Q: The target is the RGS domain of the developmental regulator FlbA from Emericella nidulans: SNNARLNHILQDPALRLLFREFLRFSLCEENLSFYIDVSEFTTQYHKFDKVGHFKKPDAVRETLAAAYGLYNAFLAPGSPCELNIDHALRNSLASRMTKAVGDDDSMLKSLQEVVQLFEMAQTSVFKLMSSDSVPKFLRDPKYSAI

The starting design is an antibody Fv: VH: QVQLQESGPGLVKPSETLSLTCTVSGFSISGRSWHWVRQAPGKGLEWLGVIDKYRDTTYNTPFTSRLTISVDTSKNQFSLKLSSVTAADTAVYYCARLNSDNSFHWGQGTLVTVSS VL: EIVLTQSPDFQSVTPKEKVTITCRASQSVSFFFHWYQQKPDQSPKLLIKHVNQLDSGIPSRFSGSGSGTDFTLTINSLEAEDAATYYCQQYLKTPFTFGQGTKLEIK

The predicted pose of the binder on its target:
Amino acid sequence: SNNARLNHILQDPALRLLFREFLRFSLCEENLSFYIDVSEFTTQYHKFDKVGHFKKPDAVRETLAAAYGLYNAFLAPGSPCELNIDHALRNSLASRMTKAVGDDDSMLKSLQEVVQLFEMAQTSVFKLMSSDSVPKFLRDPKYSAI
Amino acid sequence: QVQLQESGPGLVKPSETLSLTCTVSGFSISGRSWHWVRQAPGKGLEWLGVIDKYRDTTYNTPFTSRLTISVDTSKNQFSLKLSSVTAADTAVYYCARLNSDNSFHWGQGTLVTVSS
Amino acid sequence: EIVLTQSPDFQSVTPKEKVTITCRASQSVSFFFHWYQQKPDQSPKLLIKHVNQLDSGIPSRFSGSGSGTDFTLTINSLEAEDAATYYCQQYLKTPFTFGQGTKLEIK
């Protein structure tokens, strides 16, 4: 399936580099950049959550700051790498990022919700790349020998 | 409605321990973070440390060896002890609650002078 | 430790003038940033929370802006009661830190 092909491309550093080059020519490189950056963010979040690191309020605030960095890079109006994603999902993230302040318990709940929203956006971007970019990449003569 | 009142000796001799208590009224001390901040005369604000709802403490680096913050829930109070004081520890000491917007709700402040 | 550096340290101002105070953080504090006002013999008072949100009861002549490392407090038309010392504060991580203060005097 194209989902399986995309997973294979993302797991292989050499294929991922070629795929990024293809996306750059297609003016869709931000989709891959977002996917990778969200993966790094959510991987770190889940590691911290698993070891109980979020009992420390500093960890919660610093992780929210990282989430805000992703929002500013990819989702905020006029951002340098602004994605074209579902309007409802964009609005949910915007709402959560502007309201991500509160006491330590509120901030942890906000962080959990923001992570879920980024995972949803990542899934949406994965499906877009799988359905549109992967078939074009595999058919492109420059890359089809792979 | 929430009031924080610092109490303790206003004069402390060098090398002794500065001891202050913050009495909290109108609010239960459990479930929140409680902070100490000081301000030397004519100088800026200096955060000293916090005791969180799990009773874990975090102290500002210069104070890690000298500062103890503790809570007495039965009296609805939290305390500061600063050992081996010098004239540099002369300041107005504020206790503070961390509000839900992460701003401080400040006590009135109490001046502590370190002098022979 | 995150160091906050305010500018200027002092400013003598005429009523109705515009005042700008800046605060620079040694590393990004994102939006975890407040401004406090302190009048003589008083505890600090929250003025602007989360970079740009006026606290309840604060006059609209006060505004905040900035992000990350560079923050600005603006008083659009200074009033006599605005004579005070202003502190920026980060609350991204402990130790929480304040700027060194900016004292505003009238005249």
């Amino acid at each position: 399936s194209n989902n399986a092909r995309l997973n294979h491309i993302l797991q292989d550093p050499a294929l991922r580099l070629l795929f990024r080059e293809f996306l750059r020519f297609s003016l869709c490189e931000e989709n891959l950049s977002f996917y990778i950056d969200v993966s790094e963010f959510t991987t770190q979040y889940h590691k911290f959550d698993k070891v109980g690191h979020f009992k420390k309020p500093d960890a919660v605030r610093e992780t929210l700051a990282a989430a805000y960095g992703l929002y500013n890079a990819f989702l905020a109006p006029g951002s340098p790498c602004e994605l074209n994603i579902d309007h409802a999902l964009r609005n949910s993230l915007a709402s959560r990022m502007t309201k991500a302040v509160g006491d330590d318990d509120s901030m942890l709940k906000s962080l959990q919700e923001v992570v879920q929203l980024f995972e949803m956006a990542q899934t949406s971007v994965f499906k877009l790349m799988s359905s549109d970019s992967v078939p074009k990449f595999l058919r492109d003569p420059k890359y089809s020998a792979i | 409605q929430v009031q924080l009142q610092e109490s303790g000796p206003g004069l402390v001799k060098p090398s002794e321990t500065l001891s202050l208590t913050c009495t909290v009224s109108g609010f239960s001390i459990s479930g929140r973070s409680w902070h100490w901040v000081r301000q030397a005369p004519g100088k800026g604000l200096e955060w000293l440390g916090v005791i969180d709802k799990y009773r874990d403490t975090t102290y500002n680096t210069p104070f890690t060896s000298r500062l103890t913050i503790s809570v007495d829930t039965s009296k609805n109070q939290f305390s500061l002890k600063l050992s081996s004081v010098t004239a540099a520890d002369t300041a107005v000491y504020y206790c503070a609650r961390l509000n839900s917007d992460n701003s401080f709700h400040w006590g009135q402040g109490t001046l502590v002078t370190v002098s022979s | 430790e995150i160091v906050l550096t305010q500018s200027p340290d002092f400013q003598s101002v005429t009523p109705k003038e515009k005042v700008t105070i800046t605060c620079r953080a040694s590393q990004s504090v994102s939006f975890f940033f407040h401004w406090y006002q302190q009048k003589p013999d008083q505890s600090p008072k929250l003025l602007i929370k989360h970079v740009n949100q006026l606290d309840s009861g604060i006059p609209s002549r006060f505004s905040g802006s900035g992000s990350g490392t560079d923050f600005t407090l603006t008083i659009n038309s200074l009033e006599a009661e605005d004579a005070a010392t202003y502190y920026c504060q980060q609350y991204l991580k402990t130790p929480f830190t304040f700027g060194q203060g900016t004292k505003l005097e009238i005249k």

How does it sit?

A: Structures and binding changes alike are computed, reflecting a model's assessment of each interface rather than measurements. Numbering is sequential along each chain; HC and LC mark the antibody's heavy and light chains, and unmarked residues are the target's.

The LC loops lie along a target helix from Asp58 to Tyr68, clustering around Arg61, and also reach Ala100 and Val101. The HC meets Gly102 and Asp103 in a target loop, and HC Lys53 forms a salt bridge with Asp105. This design is our first template.

Q: HC Ser33 grazes Asp104, and LC Phe96 rests against Arg61. Do HC serine 33 to methionine and LC phenylalanine 96 to glycine together improve or worsen binding?

A: They worsen predicted binding, so the template stays. The methionine still only grazes Asp104, while the glycine loses Arg61. Removing the ring is the likelier cause.

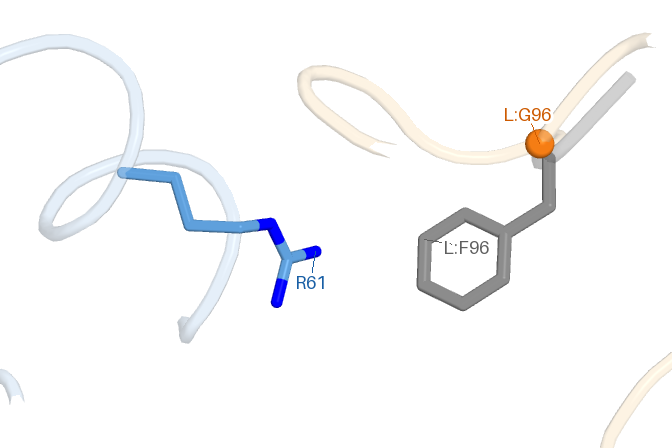
LC phenylalanine 96 to glycine beside Arg61, with the old side chain gray, the new orange and target residues blue. Each close-up shows one of several predicted models, with close polar atoms joined by dashes; the discussion ignores those that don't recur across predictions.

Q: HC Asn99 has no stable contact, while LC Phe32 covers Arg61, Leu64 and Ala65. Would HC asparagine 99 to leucine with LC phenylalanine 32 to leucine be preferred over the template?

A: No, the template is predicted to bind better. LC Leu32 keeps only Arg61, suggesting that a broad ring spans this helix better.

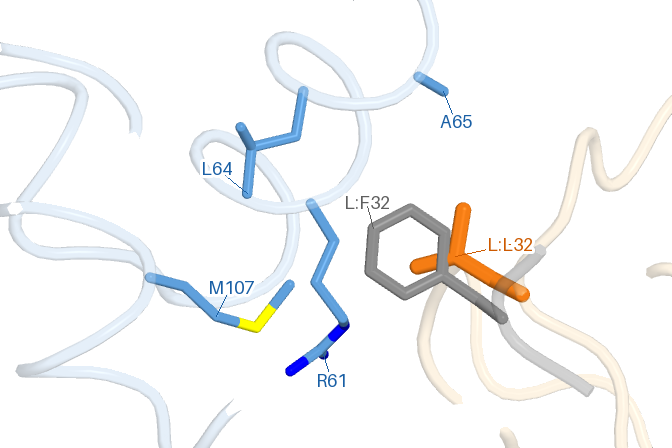
LC phenylalanine 32 to leucine, with Arg61, Leu64, Ala65 and Met107.

Q: HC Ser100 pairs backbones with Asp103, and LC Phe31 touches Tyr68, Ala100 and Val101. Do HC serine 100 to lysine and LC phenylalanine 31 to valine reduce binding?

A: No, predicted binding increases, and this becomes the template. The lysine keeps the backbone hydrogen bond, and the valine touches only Tyr68. These contacts don't explain the gain.

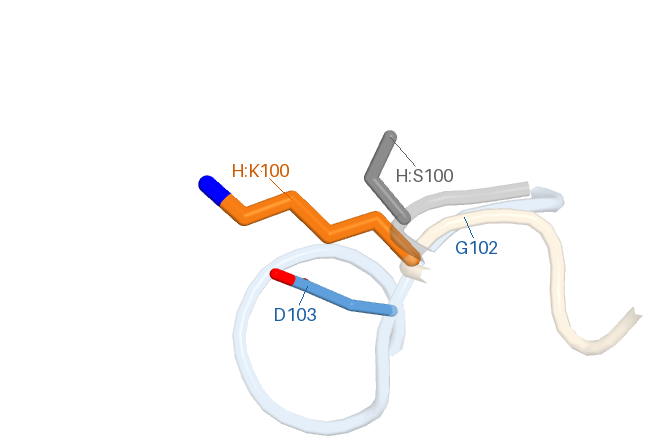
HC serine 100 to lysine, with Gly102 and Asp103.

Q: HC Asn102 hydrogen-bonds to the target's Gly102 backbone; LC Lys93 touches Asp58 and salt-bridges Glu62. With HC asparagine 102 to glycine and LC lysine 93 to arginine, does the design bind less well?

A: No, it is predicted to bind slightly better, and both edits carry forward. The glycine barely reaches the target, while the arginine preserves the salt bridge. Neither edit can be credited alone.

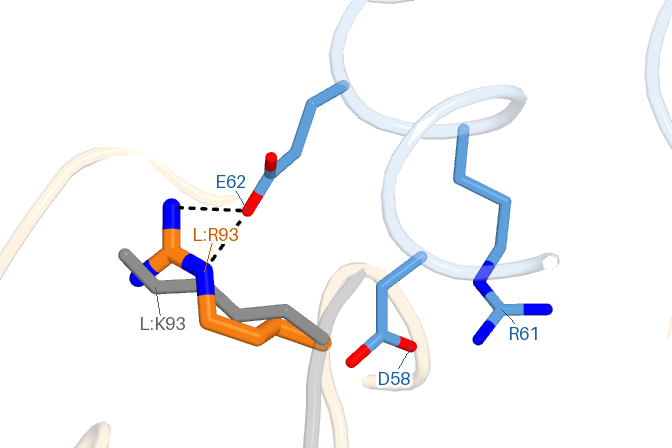
LC lysine 93 to arginine, with Asp58, Arg61 and Glu62.

Q: LC Ser30 sits against Ala65. Does LC serine 30 to leucine compromise recognition?

A: Yes, modelled recognition suffers greatly, so serine stays. Leucine still meets Ala65, but LC Phe32 loses Leu64. Extra bulk may shift the loop against the helix.

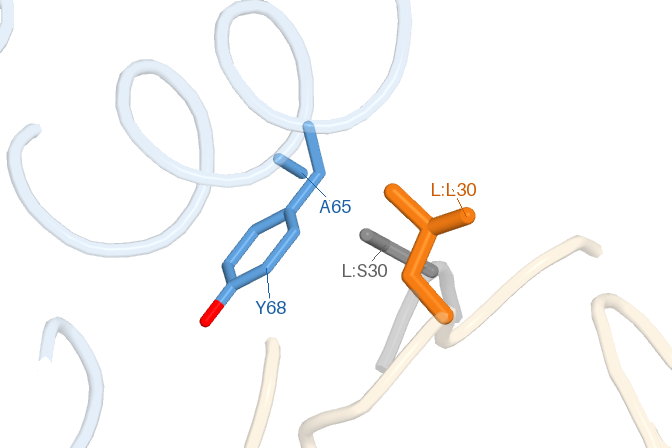
LC serine 30 to leucine, with Ala65 and Tyr68.

Q: HC Asn99 now brushes Asp103. Is HC asparagine 99 to methionine tolerated without loss of affinity?

A: Yes, predicted affinity is about unchanged, and the template stands. Methionine finds no lasting contact, so that light touch probably matters little.

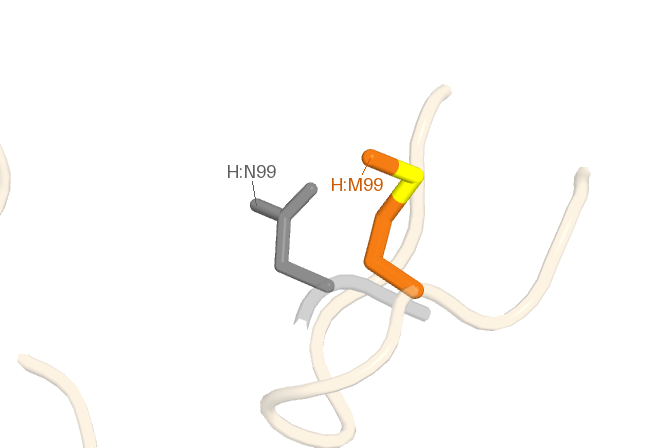
HC asparagine 99 to methionine, with no target residue near enough to draw.

Q: HC Gly31 has no stable contact. LC Leu92 lies against Arg61 and Glu62, its backbone bonding to Arg61. Do HC glycine 31 to tyrosine and LC leucine 92 to glutamine improve or worsen binding?

A: They worsen computed binding and are dropped. The tyrosine finds no partner. The glutamine adds a hydrogen bond to Arg61's backbone but gives up leucine's packing, possibly a poor trade.

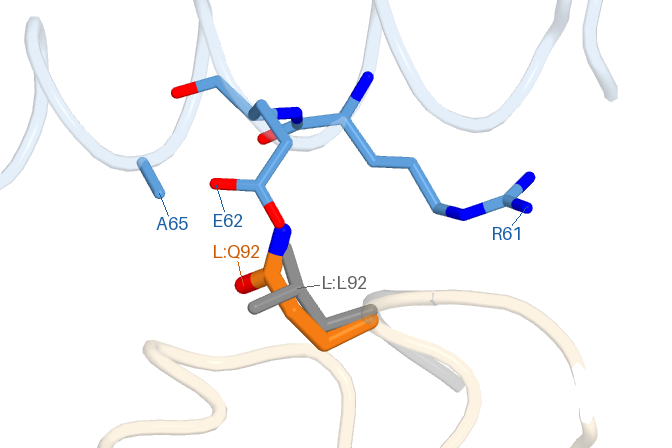
LC leucine 92 to glutamine, with Arg61, Glu62 and Ala65.

Q: HC Leu98 just reaches Asp104. Would HC leucine 98 to isoleucine be preferred over the template?

A: Yes, it is predicted to bind slightly better and becomes the template. Isoleucine settles against Asp103, perhaps because branching nearer the backbone fits this loop.

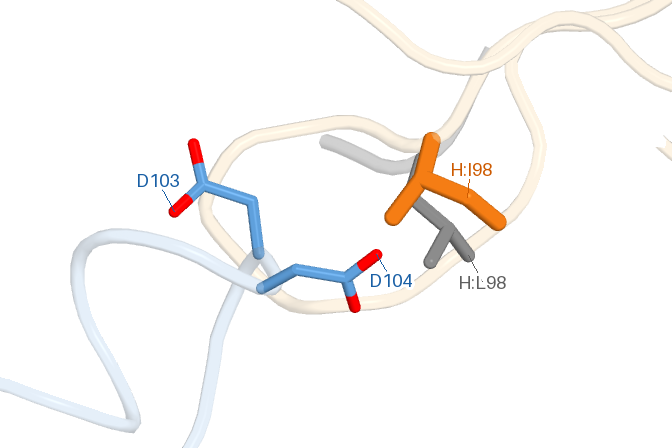
HC leucine 98 to isoleucine, with Asp103 and Asp104.

Q: HC Asp52 has no steady partner, while LC Tyr91 leans on Arg61 and bonds to it through the backbone. Do HC aspartate 52 to tyrosine and LC tyrosine 91 to arginine reduce binding?

A: No, predicted binding holds, and the template is unchanged. HC Tyr52 reaches Pro57. LC Arg91 keeps the backbone bond, hydrogen-bonds to Gly102 and salt-bridges Asp104, but its positive charge near Arg61 may cancel those gains.

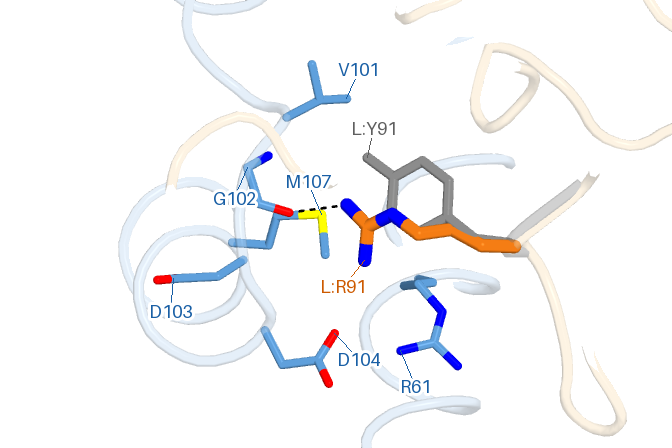
LC tyrosine 91 to arginine, with Arg61, Gly102 and Asp104.

Q: HC Asn99 skims Gly102 and Asp103, and HC Lys100 pairs backbones with Asp103. With HC asparagine 99 to aspartate and HC lysine 100 to tyrosine, does the design bind less well?

A: No, about as well in the prediction; neither edit is kept. The aspartate skims the same residues, and the tyrosine retains the backbone bond, which apparently needs no particular side chain.

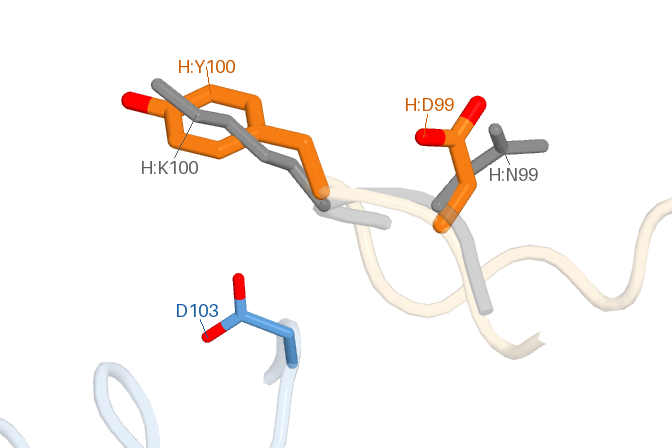
HC asparagine 99 to aspartate and HC lysine 100 to tyrosine, with Asp103.

Q: LC Leu92 contacts Arg61 and Glu62; LC Arg93 touches Asp58 and salt-bridges Glu62. Do LC leucine 92 to histidine and LC arginine 93 to asparagine compromise recognition?

A: Yes, predicted recognition falls sharply, so the template stays. The antibody's placement is too uncertain to read new contacts. Losing nonpolar packing and a charge pair together is a plausible cause.

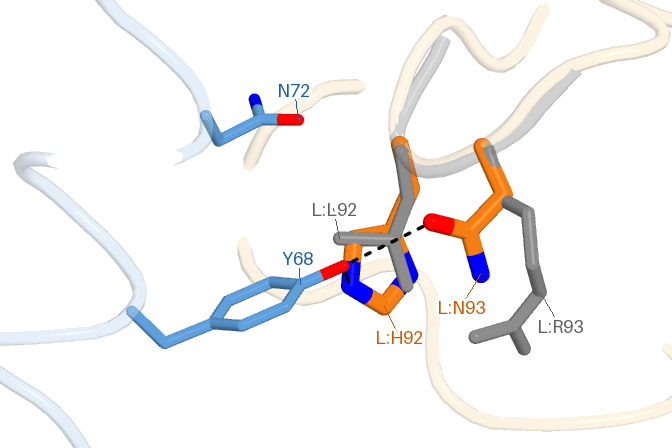
LC leucine 92 to histidine and LC arginine 93 to asparagine, with Tyr68 and Asn72, the old binder overlaid on the new pose.

Q: HC Asp52 still lacks a partner, and LC Tyr91 still meets Arg61. Is HC aspartate 52 to tyrosine with LC tyrosine 91 to glutamine tolerated without loss of affinity?

A: Yes, and predicted affinity even improves, making this the template. HC Tyr52 rests on Pro57, and LC Gln91 keeps the backbone bond to Arg61. Only LC position 91 separates this from the earlier HC Tyr52 design, so glutamine outdoes arginine there, probably by avoiding repulsion. The tyrosine's own contribution remains unknown.

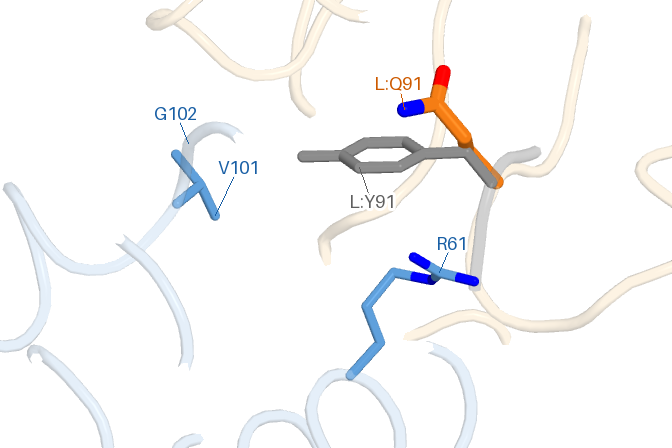
LC tyrosine 91 to glutamine, with Arg61, Val101 and Gly102.

Q: LC Arg93 pairs with Glu62, and LC Phe96 lies against Arg61. Do LC arginine 93 to lysine and LC phenylalanine 96 to leucine improve or worsen binding?

A: They worsen expected binding and are dropped. Lysine keeps the salt bridge, but leucine loses Arg61. This again suggests that the ring matters, though it is never replaced alone.

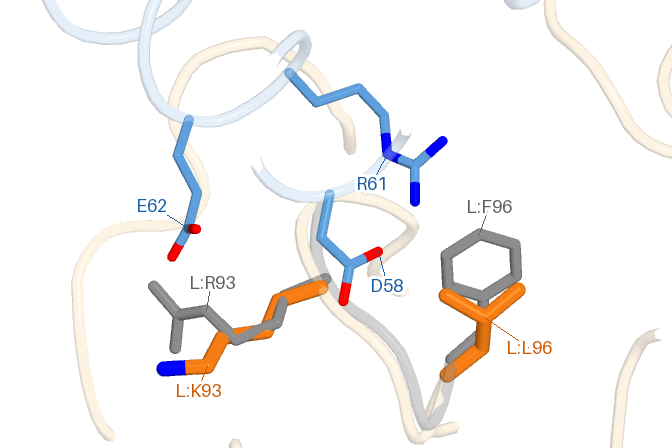
LC arginine 93 to lysine and LC phenylalanine 96 to leucine, with Asp58, Arg61 and Glu62.

Q: HC Gly31 now grazes Asp105, while LC Thr94 holds Asp58 through packing and both backbone and side-chain hydrogen bonds. Would HC glycine 31 to methionine with LC threonine 94 to histidine be preferred?

A: No, the template is predicted to bind far better. The methionine makes no stable contact, and the histidine loses the side-chain bond to Asp58. HC Ser33 also loses a hydrogen bond to Asp104. Threonine's short hydroxyl side chain probably suits Asp58 better.

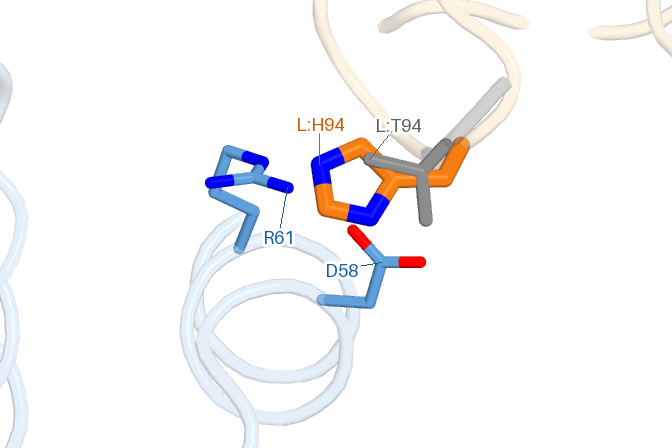
LC threonine 94 to histidine, with Asp58 and Arg61.

Q: LC Val31 touches Tyr68, and LC His50 touches Val101. Do LC valine 31 to tryptophan and LC histidine 50 to asparagine reduce binding?

A: Yes, predicted binding drops greatly, and neither is kept. The asparagine retains Val101, and the tryptophan spreads across Leu64, Tyr68, Met97, Ala100 and Val101, bonding to Met97's backbone. Yet HC Lys100 loses its backbone bond to Asp103, so the large ring may displace the target's loop.

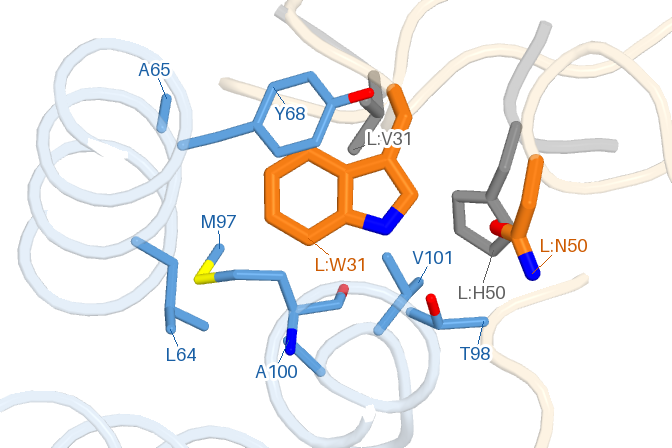
LC valine 31 to tryptophan and LC histidine 50 to asparagine, with Leu64, Tyr68, Met97, Ala100 and Val101.

Q: Which design comes out best?

A: The template that gains HC Tyr52 and LC Gln91: VH: QVQLQESGPGLVKPSETLSLTCTVSGFSISGRSWHWVRQAPGKGLEWLGVIYKYRDTTYNTPFTSRLTISVDTSKNQFSLKLSSVTAADTAVYYCARINKDGSFHWGQGTLVTVSS VL: EIVLTQSPDFQSVTPKEKVTITCRASQSVSVFFHWYQQKPDQSPKLLIKHVNQLDSGIPSRFSGSGSGTDFTLTINSLEAEDAATYYCQQQLRTPFTFGQGTKLEIK

It also carries HC Ile98, HC Lys100, HC Gly102, LC Val31 and LC Arg93. Its interface is confidently modelled, and it is predicted to bind far better than the start.

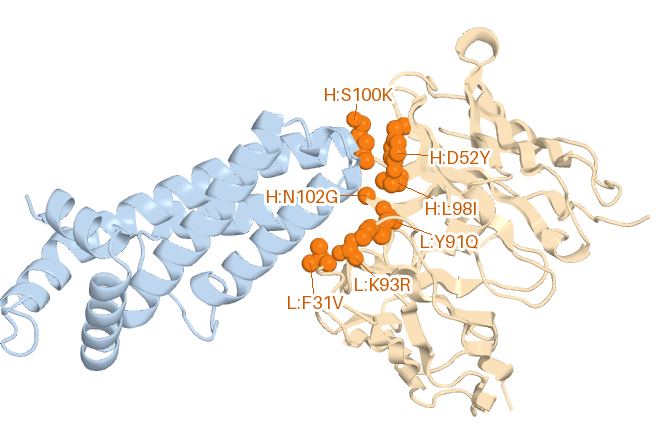
The final complex, with the target pale blue, the binder pale orange and changed side chains as orange spheres.

Q: What does this target want from a binder?

A: Along the helix, the predictions favor a hydroxyl at LC 94 for Asp58, a positive charge at LC 93 for Glu62, and leucine at LC 92 with aromatic rings at LC 32 and LC 96 around Arg61. They favor neutral glutamine at LC 91, together with tyrosine at HC 52 against Pro57. At the acidic stretch, the best design uses HC Lys100's backbone for Asp103, HC Ser33 for Asp104 and HC Lys53 for Asp105.

They disfavor leucine's bulk at LC 30, probably large rings at LC 31, and positive charge beside Arg61. Most of these preferences come from paired edits and remain inferences, and added contacts alone do not ensure better predicted binding.